Researcher: How does a nanobody grip a sheet where greasy side chains lie among charged ones, covering the former while finding partners for the latter? The target is an anti-sigma factor antagonist from Lachnospiraceae.

Target sequence: MKHAIYEVVDDRLVVHLPGEVDDHSSGRIQEETEKYLQGGGIRYMIFDFTNTSFMDSSGIGVLLGRYKRMKQLGGNVAVFGEDNRIKRILNISGIYQIMESLTK

Starting nanobody, numbered sequentially rather than by an antibody scheme: QVQLVESGGALVQPGGSLRLSCAASGFTVSNSLPRWYRQAPGKEREWVAGMFVDPSRKSYEDSVKGRFTISRDDARNTVYLQMNSLKPEDTAVYYCNVFRRDFYWGQGTQVTVSS

Structure prediction before any mutation:
Amino acid sequence: MKHAIYEVVDDRLVVHLPGEVDDHSSGRIQEETEKYLQGGGIRYMIFDFTNTSFMDSSGIGVLLGRYKRMKQLGGNVAVFGEDNRIKRILNISGIYQIMESLTK
Amino acid sequence: QVQLVESGGALVQPGGSLRLSCAASGFTVSNSLPRWYRQAPGKEREWVAGMFVDPSRKSYEDSVKGRFTISRDDARNTVYLQMNSLKPEDTAVYYCNVFRRDFYWGQGTQVTVSS
Repeated sequence: MKHAIYEVVDDRLVVHLPGEVDDHSSGRIQEETEKYLQGGGIRYMIFDFTNTSFMDSSGIGVLLGRYKRMKQLGGNVAVFGEDNRIKRILNISGIYQIMESLTK
Repeated sequence: QVQLVESGGALVQPGGSLRLSCAASGFTVSNSLPRWYRQAPGKEREWVAGMFVDPSRKSYEDSVKGRFTISRDDARNTVYLQMNSLKPEDTAVYYCNVFRRDFYWGQGTQVTVSS
């Protein structure tokens, strides 16, 4: 809810995003996900938007930064759990051009 | 190969209770992210409840907190939604959904709350 929750499922890092993905939360998300990537064995980063109701440009920035980082490692990024409000934000911001939605 | 089959939907009076079941085959629910969604007539499908891979962690949509409980039985490979204090606005088709590598969906079970 207030903080992201991180879980590993097979070779996938699932990032359960907080209610607001903004400048307050984005730095910690970058730092914590990096720790998991440095541990090895992660081929996919999956952002779970189920409990997210708000995201601004700082949130978009961290998603883009993690995408670039995953591509450097030869991995992939995807999203799931987004409601229509978040879908619109992701569509307008261009995230769907680089990240697959697993919700469909 | 992968199948999710919901059951337990029924007509019930306001204030009543129901337990929905979602039997999984083709994979195990114990290392997955089970979820429930619902779709009311004329509305978009909405998320209701979810379990994390850590089964002690669960999350709920605000309108069902304290009334609904998601759980799973690993031995039966089944996910449940216990629905208490049901209200007419809970009327919907309820869908089981499980994430592991992809999202898998059931066909839904109808819950109707009417006096």

Modeller: The nanobody's CDR1 lies over the target's H16, D48, T50 and F80, its CDR2 meets the strand bearing I5 and E7, and its CDR3 reaches from R12 to L102. All structures and effects here are computed, with no experimental confirmation. Each trial is compared with the reference, the best design so far.

Researcher: What's the effect of F103->S, in CDR3, on binding?

Modeller: Positive, in the prediction. The ring rests on the target's F80, L102 and T103, whereas serine only grazes the last two, and the binder's framework E44 gains contact with target N84. Removing bulk may let the loop settle better. This becomes the reference.

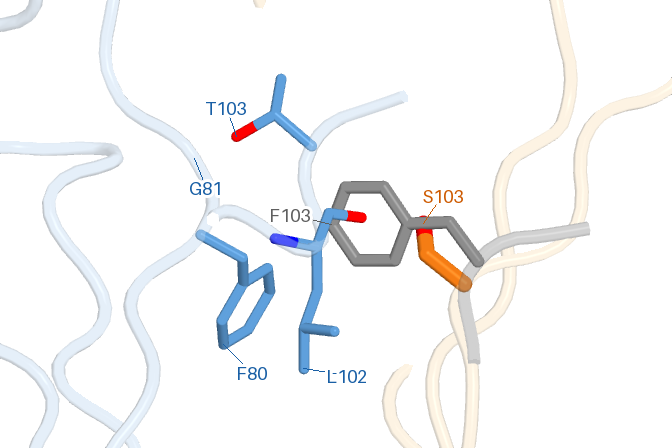
F103->S near target F80, L102 and T103, with the old side chain gray, the new one orange and target residues blue. Throughout, dashed lines are the polar contacts of just the one model drawn; the text follows the consensus of the predictions, so the two can differ.

Researcher: Does R100->L, also in CDR3, sacrifice binding strength?

Modeller: No, predicted strength is about preserved. A salt bridge to target D10 gives way to a backbone hydrogen bond with target R12, while the binder's E44 and R101 lose some packing. The bridge seems dispensable, but the reference stays.

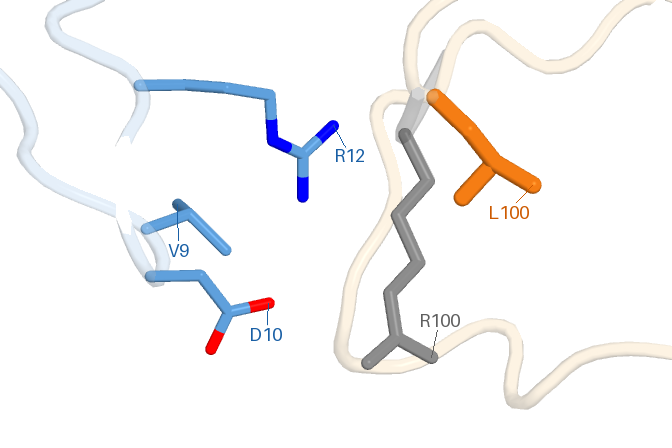
R100->L beside target V9, D10 and R12.

Researcher: With R100->L and R101->W together, is binding tightened or loosened?

Modeller: Loosened, by the look of the prediction, with no reliable pose. In the reference, R101 forms a salt bridge with target D11, hydrogen-bonds to Y44 and lies against R12 despite their like charges. Since R100->L alone is neutral, the tryptophan is the likelier cause.

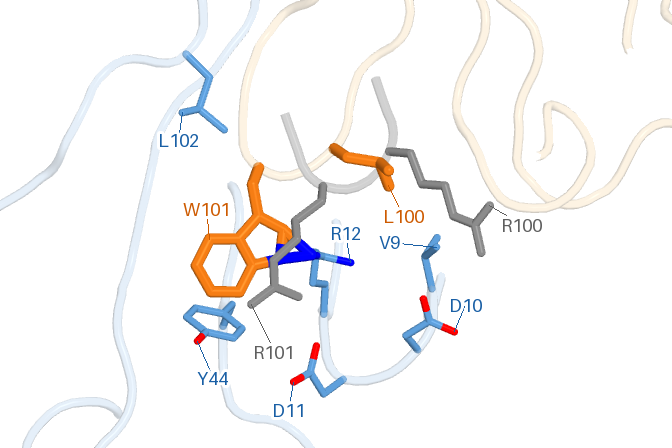
R100->L and R101->W near target D10, D11, R12 and Y44.

Researcher: What does V53->W in CDR2 do to binding?

Modeller: The computed effect is strongly negative. Valine sits against target E7 and V9, with its backbone hydrogen-bonded to E7. The variant has no dependable placement, perhaps because an indole is too large to lie so near that strand.

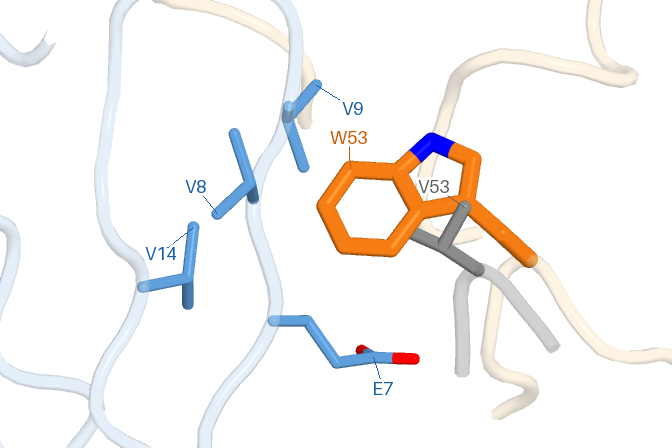
V53->W laid onto the earlier pose, by target E7 and V9.

Researcher: Does the neighboring F52->W cost any strength?

Modeller: Yes, a great deal is predicted to go. Phenylalanine covers target I5, E7 and H16, while the tryptophan variant finds no convincing fit. Being aromatic is apparently not enough, and ring size may matter.

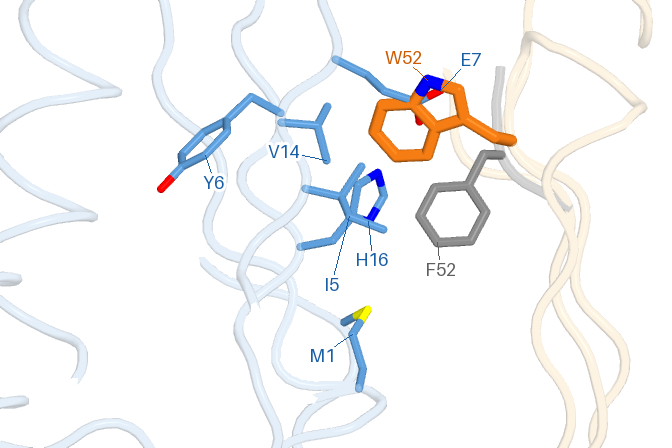
F52->W overlaid on the earlier pose, among target I5, E7 and H16.

Researcher: Is the grip tighter or looser with R35->N in CDR1?

Modeller: Far looser, as modelled, and the pose becomes uncertain. Arginine pairs with target D48, hydrogen-bonds to T50 and leans on F80. Asparagine is polar too, but probably lacks the reach to serve these partners.

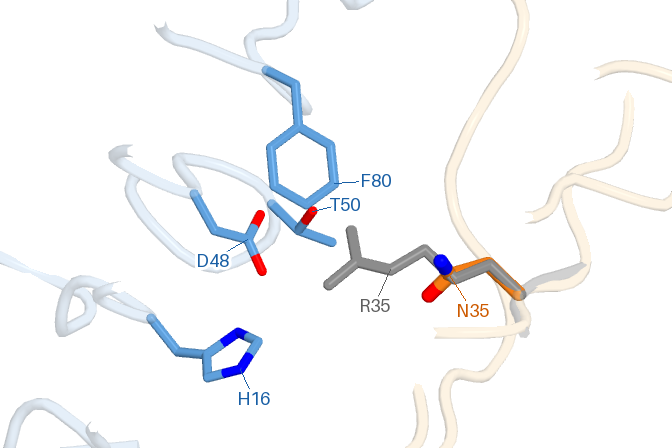
R35->N placed on the earlier pose, with target D48, T50 and F80.

Researcher: And the effect of R57->E in CDR2?

Modeller: Strongly negative in the prediction, leaving no trustworthy pose. Arginine only brushes target I5, so its contacts don't explain this. Added negative charge facing an acidic target is one possibility.

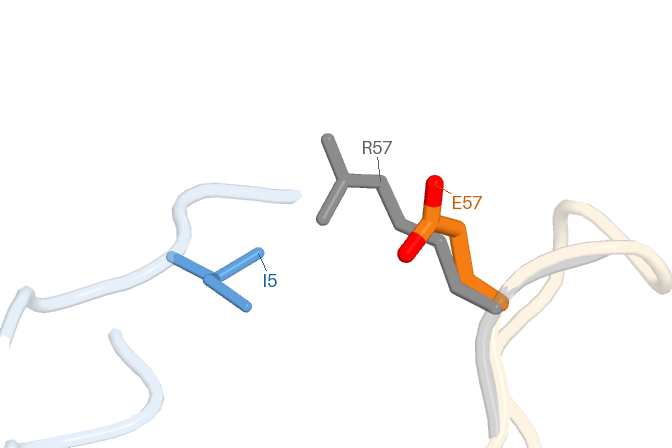
R57->E superimposed on the earlier pose, next to target I5.

Researcher: Does F52->K give up strength?

Modeller: Yes, predicted strength falls steeply, and the binder has no settled position. Lysine could in principle pair with target E7, but it lacks a flat face to spread over I5 and H16. Together with the tryptophan result, this suggests a site suited to phenylalanine's shape.

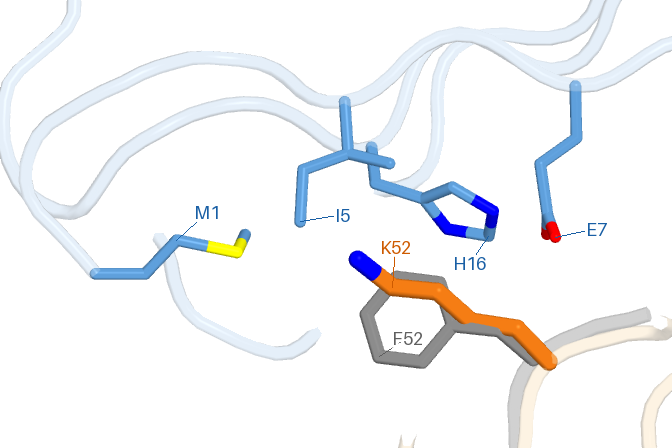
F52->K set on the earlier pose, near target I5, E7 and H16.

Researcher: Does R101->A in CDR3 tighten or loosen binding?

Modeller: It loosens it greatly, going by the prediction, and no clear pose remains. A methyl group cannot replace arginine's links to target D11 and Y44 or its packing on R12. Those seem to outweigh any repulsion between the two arginines.

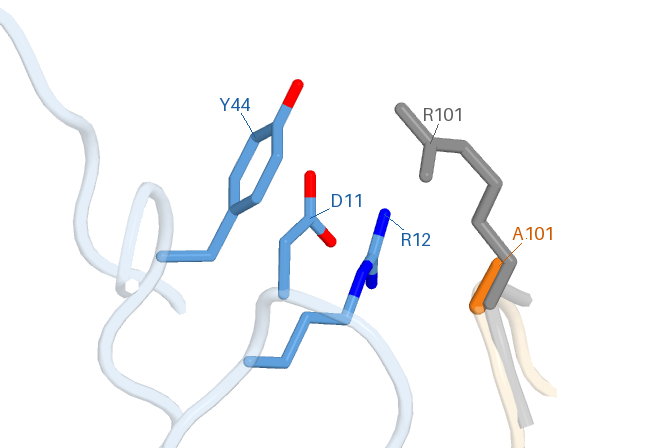
R101->A laid onto the earlier pose, facing target D11, R12 and Y44.

Researcher: What's the effect of S30->R in CDR1 combined with V53->I?

Modeller: Positive, as computed. Neither residue at binder position 30 holds a lasting contact. Isoleucine keeps valine's packing and backbone bond with target E7 but leaves V9, and the binder's E44 and R101 lose their contacts with N84 and D11, respectively. None of that explains the gain, and neither mutation can be credited alone. Both enter the reference.

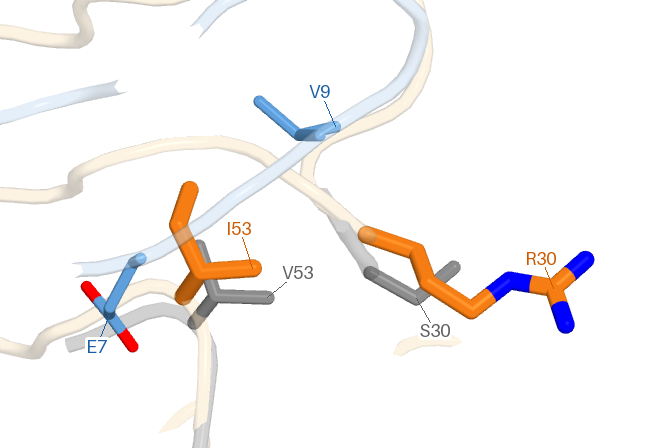
The S30->R and V53->I variant, with target E7 and V9.

Researcher: Is strength sacrificed with L33->S in CDR1?

Modeller: Yes, heavily, in the prediction. Leucine nestles against target H16 and F80, and the serine variant cannot be placed with confidence. A small hydroxyl side chain would presumably leave those rings poorly covered.

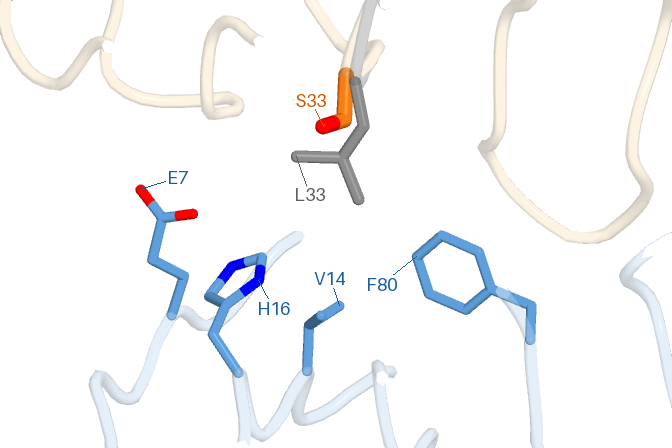
L33->S overlaid on the earlier pose, near target H16 and F80.

Researcher: Tighter or looser with I53->L?

Modeller: Looser, the prediction suggests. Leucine retains both interactions with target E7 and even adds V9, so lost contacts aren't the reason. Valine and isoleucine branch at the beta carbon, which favors an extended backbone, while leucine and tryptophan don't. That may matter here.

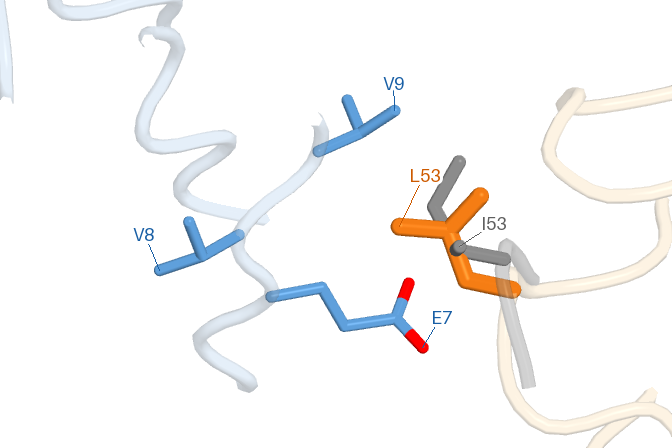
I53->L alongside target E7 and V9.

Researcher: How does F99->V in CDR3 affect binding?

Modeller: Very positively, according to the prediction. Phenylalanine touches target I46, F80 and L102, and valine keeps only F80. Elsewhere, binder N31 gains a backbone hydrogen bond to target R12, and binder L33 trades H16 for V14. Binder R35 loses its D48 salt bridge and its packing on T50, while R100 approaches the like-charged R12. The smaller residue may allow the whole face to reseat. This is the new reference.

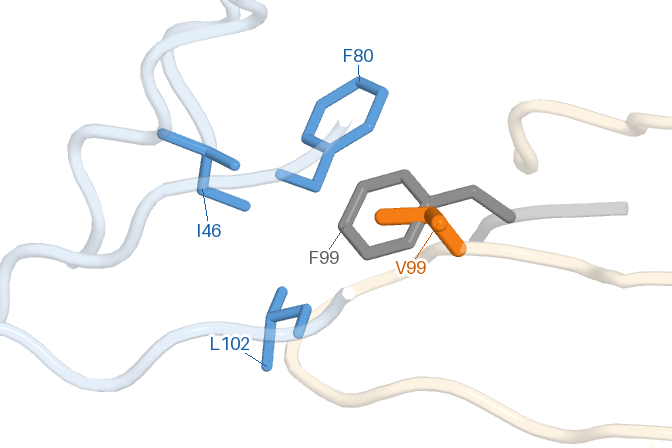
F99->V near target I46, F80 and L102.

Researcher: Does S103->T cost strength?

Modeller: No, modelled strength is essentially preserved. Both residues touch target L102 and hydrogen-bond to its backbone, so the extra methyl seems to add little. Serine stays.

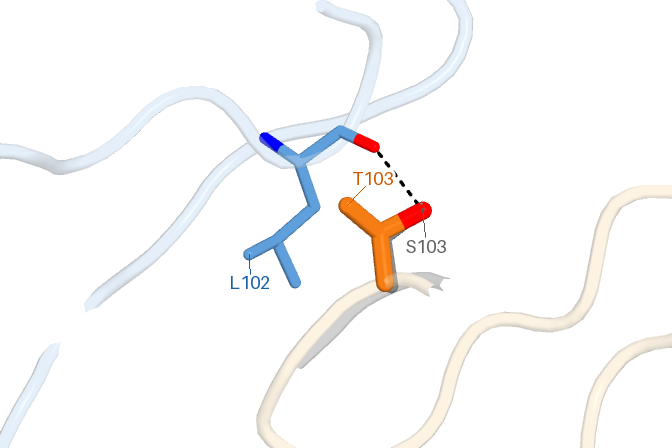
S103->T beside target L102.

Researcher: With N31->W and R35->Y, both in CDR1, is binding tightened or loosened?

Modeller: Much loosened, as predicted, with no credible pose. In the reference, N31 touches target V9 and bonds through its backbone to R12, while R35 hydrogen-bonds to T50 and rests on F80. Either new ring might crowd the interface, but their effects can't be separated.

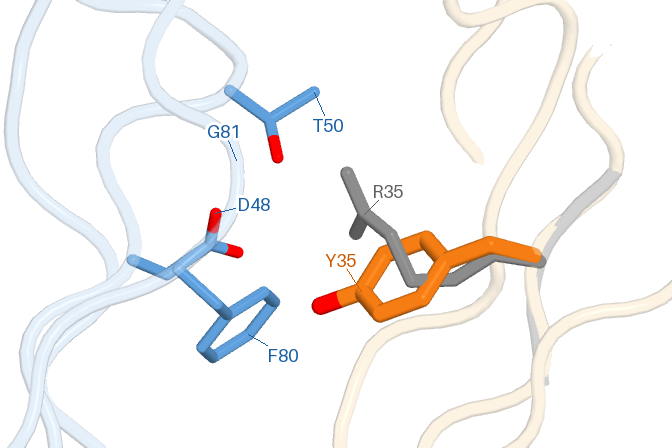
R35->Y from the double mutant, laid onto the earlier pose by target D48, T50 and F80.

Researcher: What's the effect of S103->F, restoring the starting residue?

Modeller: Strongly negative, as computed. The ring contacts target L102 and T103, but the hydrogen bond to the L102 backbone disappears. As in the first trial, this spot appears to prefer something small and polar.

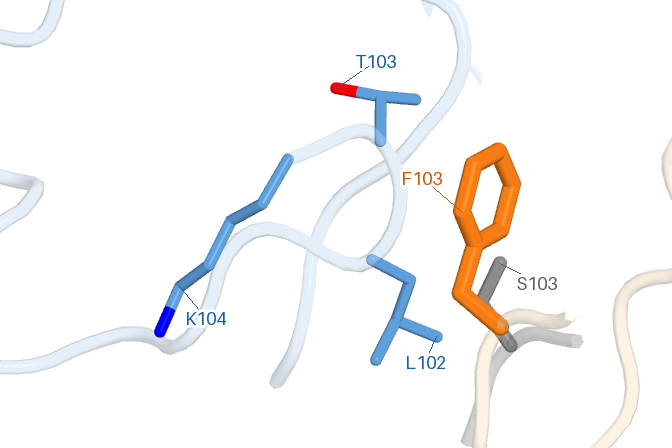
S103->F against target L102, T103 and K104.

Researcher: Does S59->Y in CDR2 sacrifice strength?

Modeller: No, predicted strength holds about level. Serine scarcely reaches target N51, whereas tyrosine lies on D48, T50 and N51 and hydrogen-bonds to D48. The cost of stripping water from these polar groups may cancel the benefit. The reference is unchanged.

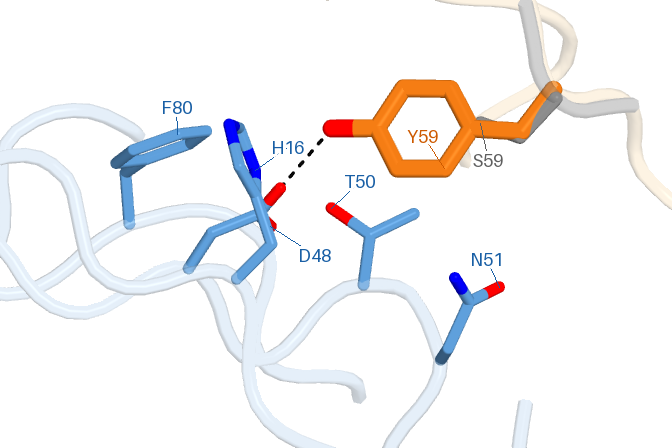
S59->Y near target D48, T50 and N51.

Researcher: Which design is best overall?

Modeller: The one carrying S30->R, V53->I, F99->V and F103->S. Its interface is confidently modelled, and its predicted binding is far better than the starting design's.

Final sequence: QVQLVESGGALVQPGGSLRLSCAASGFTVRNSLPRWYRQAPGKEREWVAGMFIDPSRKSYEDSVKGRFTISRDDARNTVYLQMNSLKPEDTAVYYCNVVRRDSYWGQGTQVTVSS

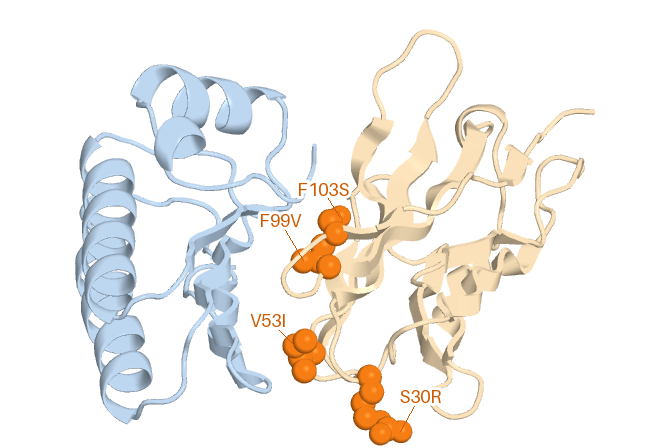
The final complex, with the target pale blue, the binder pale orange and side chains that differ from the start as orange spheres.

Researcher: So what does this target want from a binder?

Modeller: The predictions favor a close fit of moderately sized hydrophobic groups: the binder's F52 over target I5, E7 and H16, its beta-branched I53 along E7 and V9, its L33 on V14 and F80, and its V99 on F80. They favor long, charged arginines at binder position 35, reaching T50 and F80, and at 101, reaching D11 and Y44. Position 103 suits serine or threonine bonded to the target's L102 backbone, and R57 is worth keeping, though the reason is unclear.

Positions 59 and 100 tolerate the changes tried. The predictions argue against tryptophan at 52 or 53, phenylalanine at 99 or 103, lysine at 52, glutamate at 57, and shortening 33, 35 or 101. On this surface, extra contacts alone are a poor guide to predicted strength.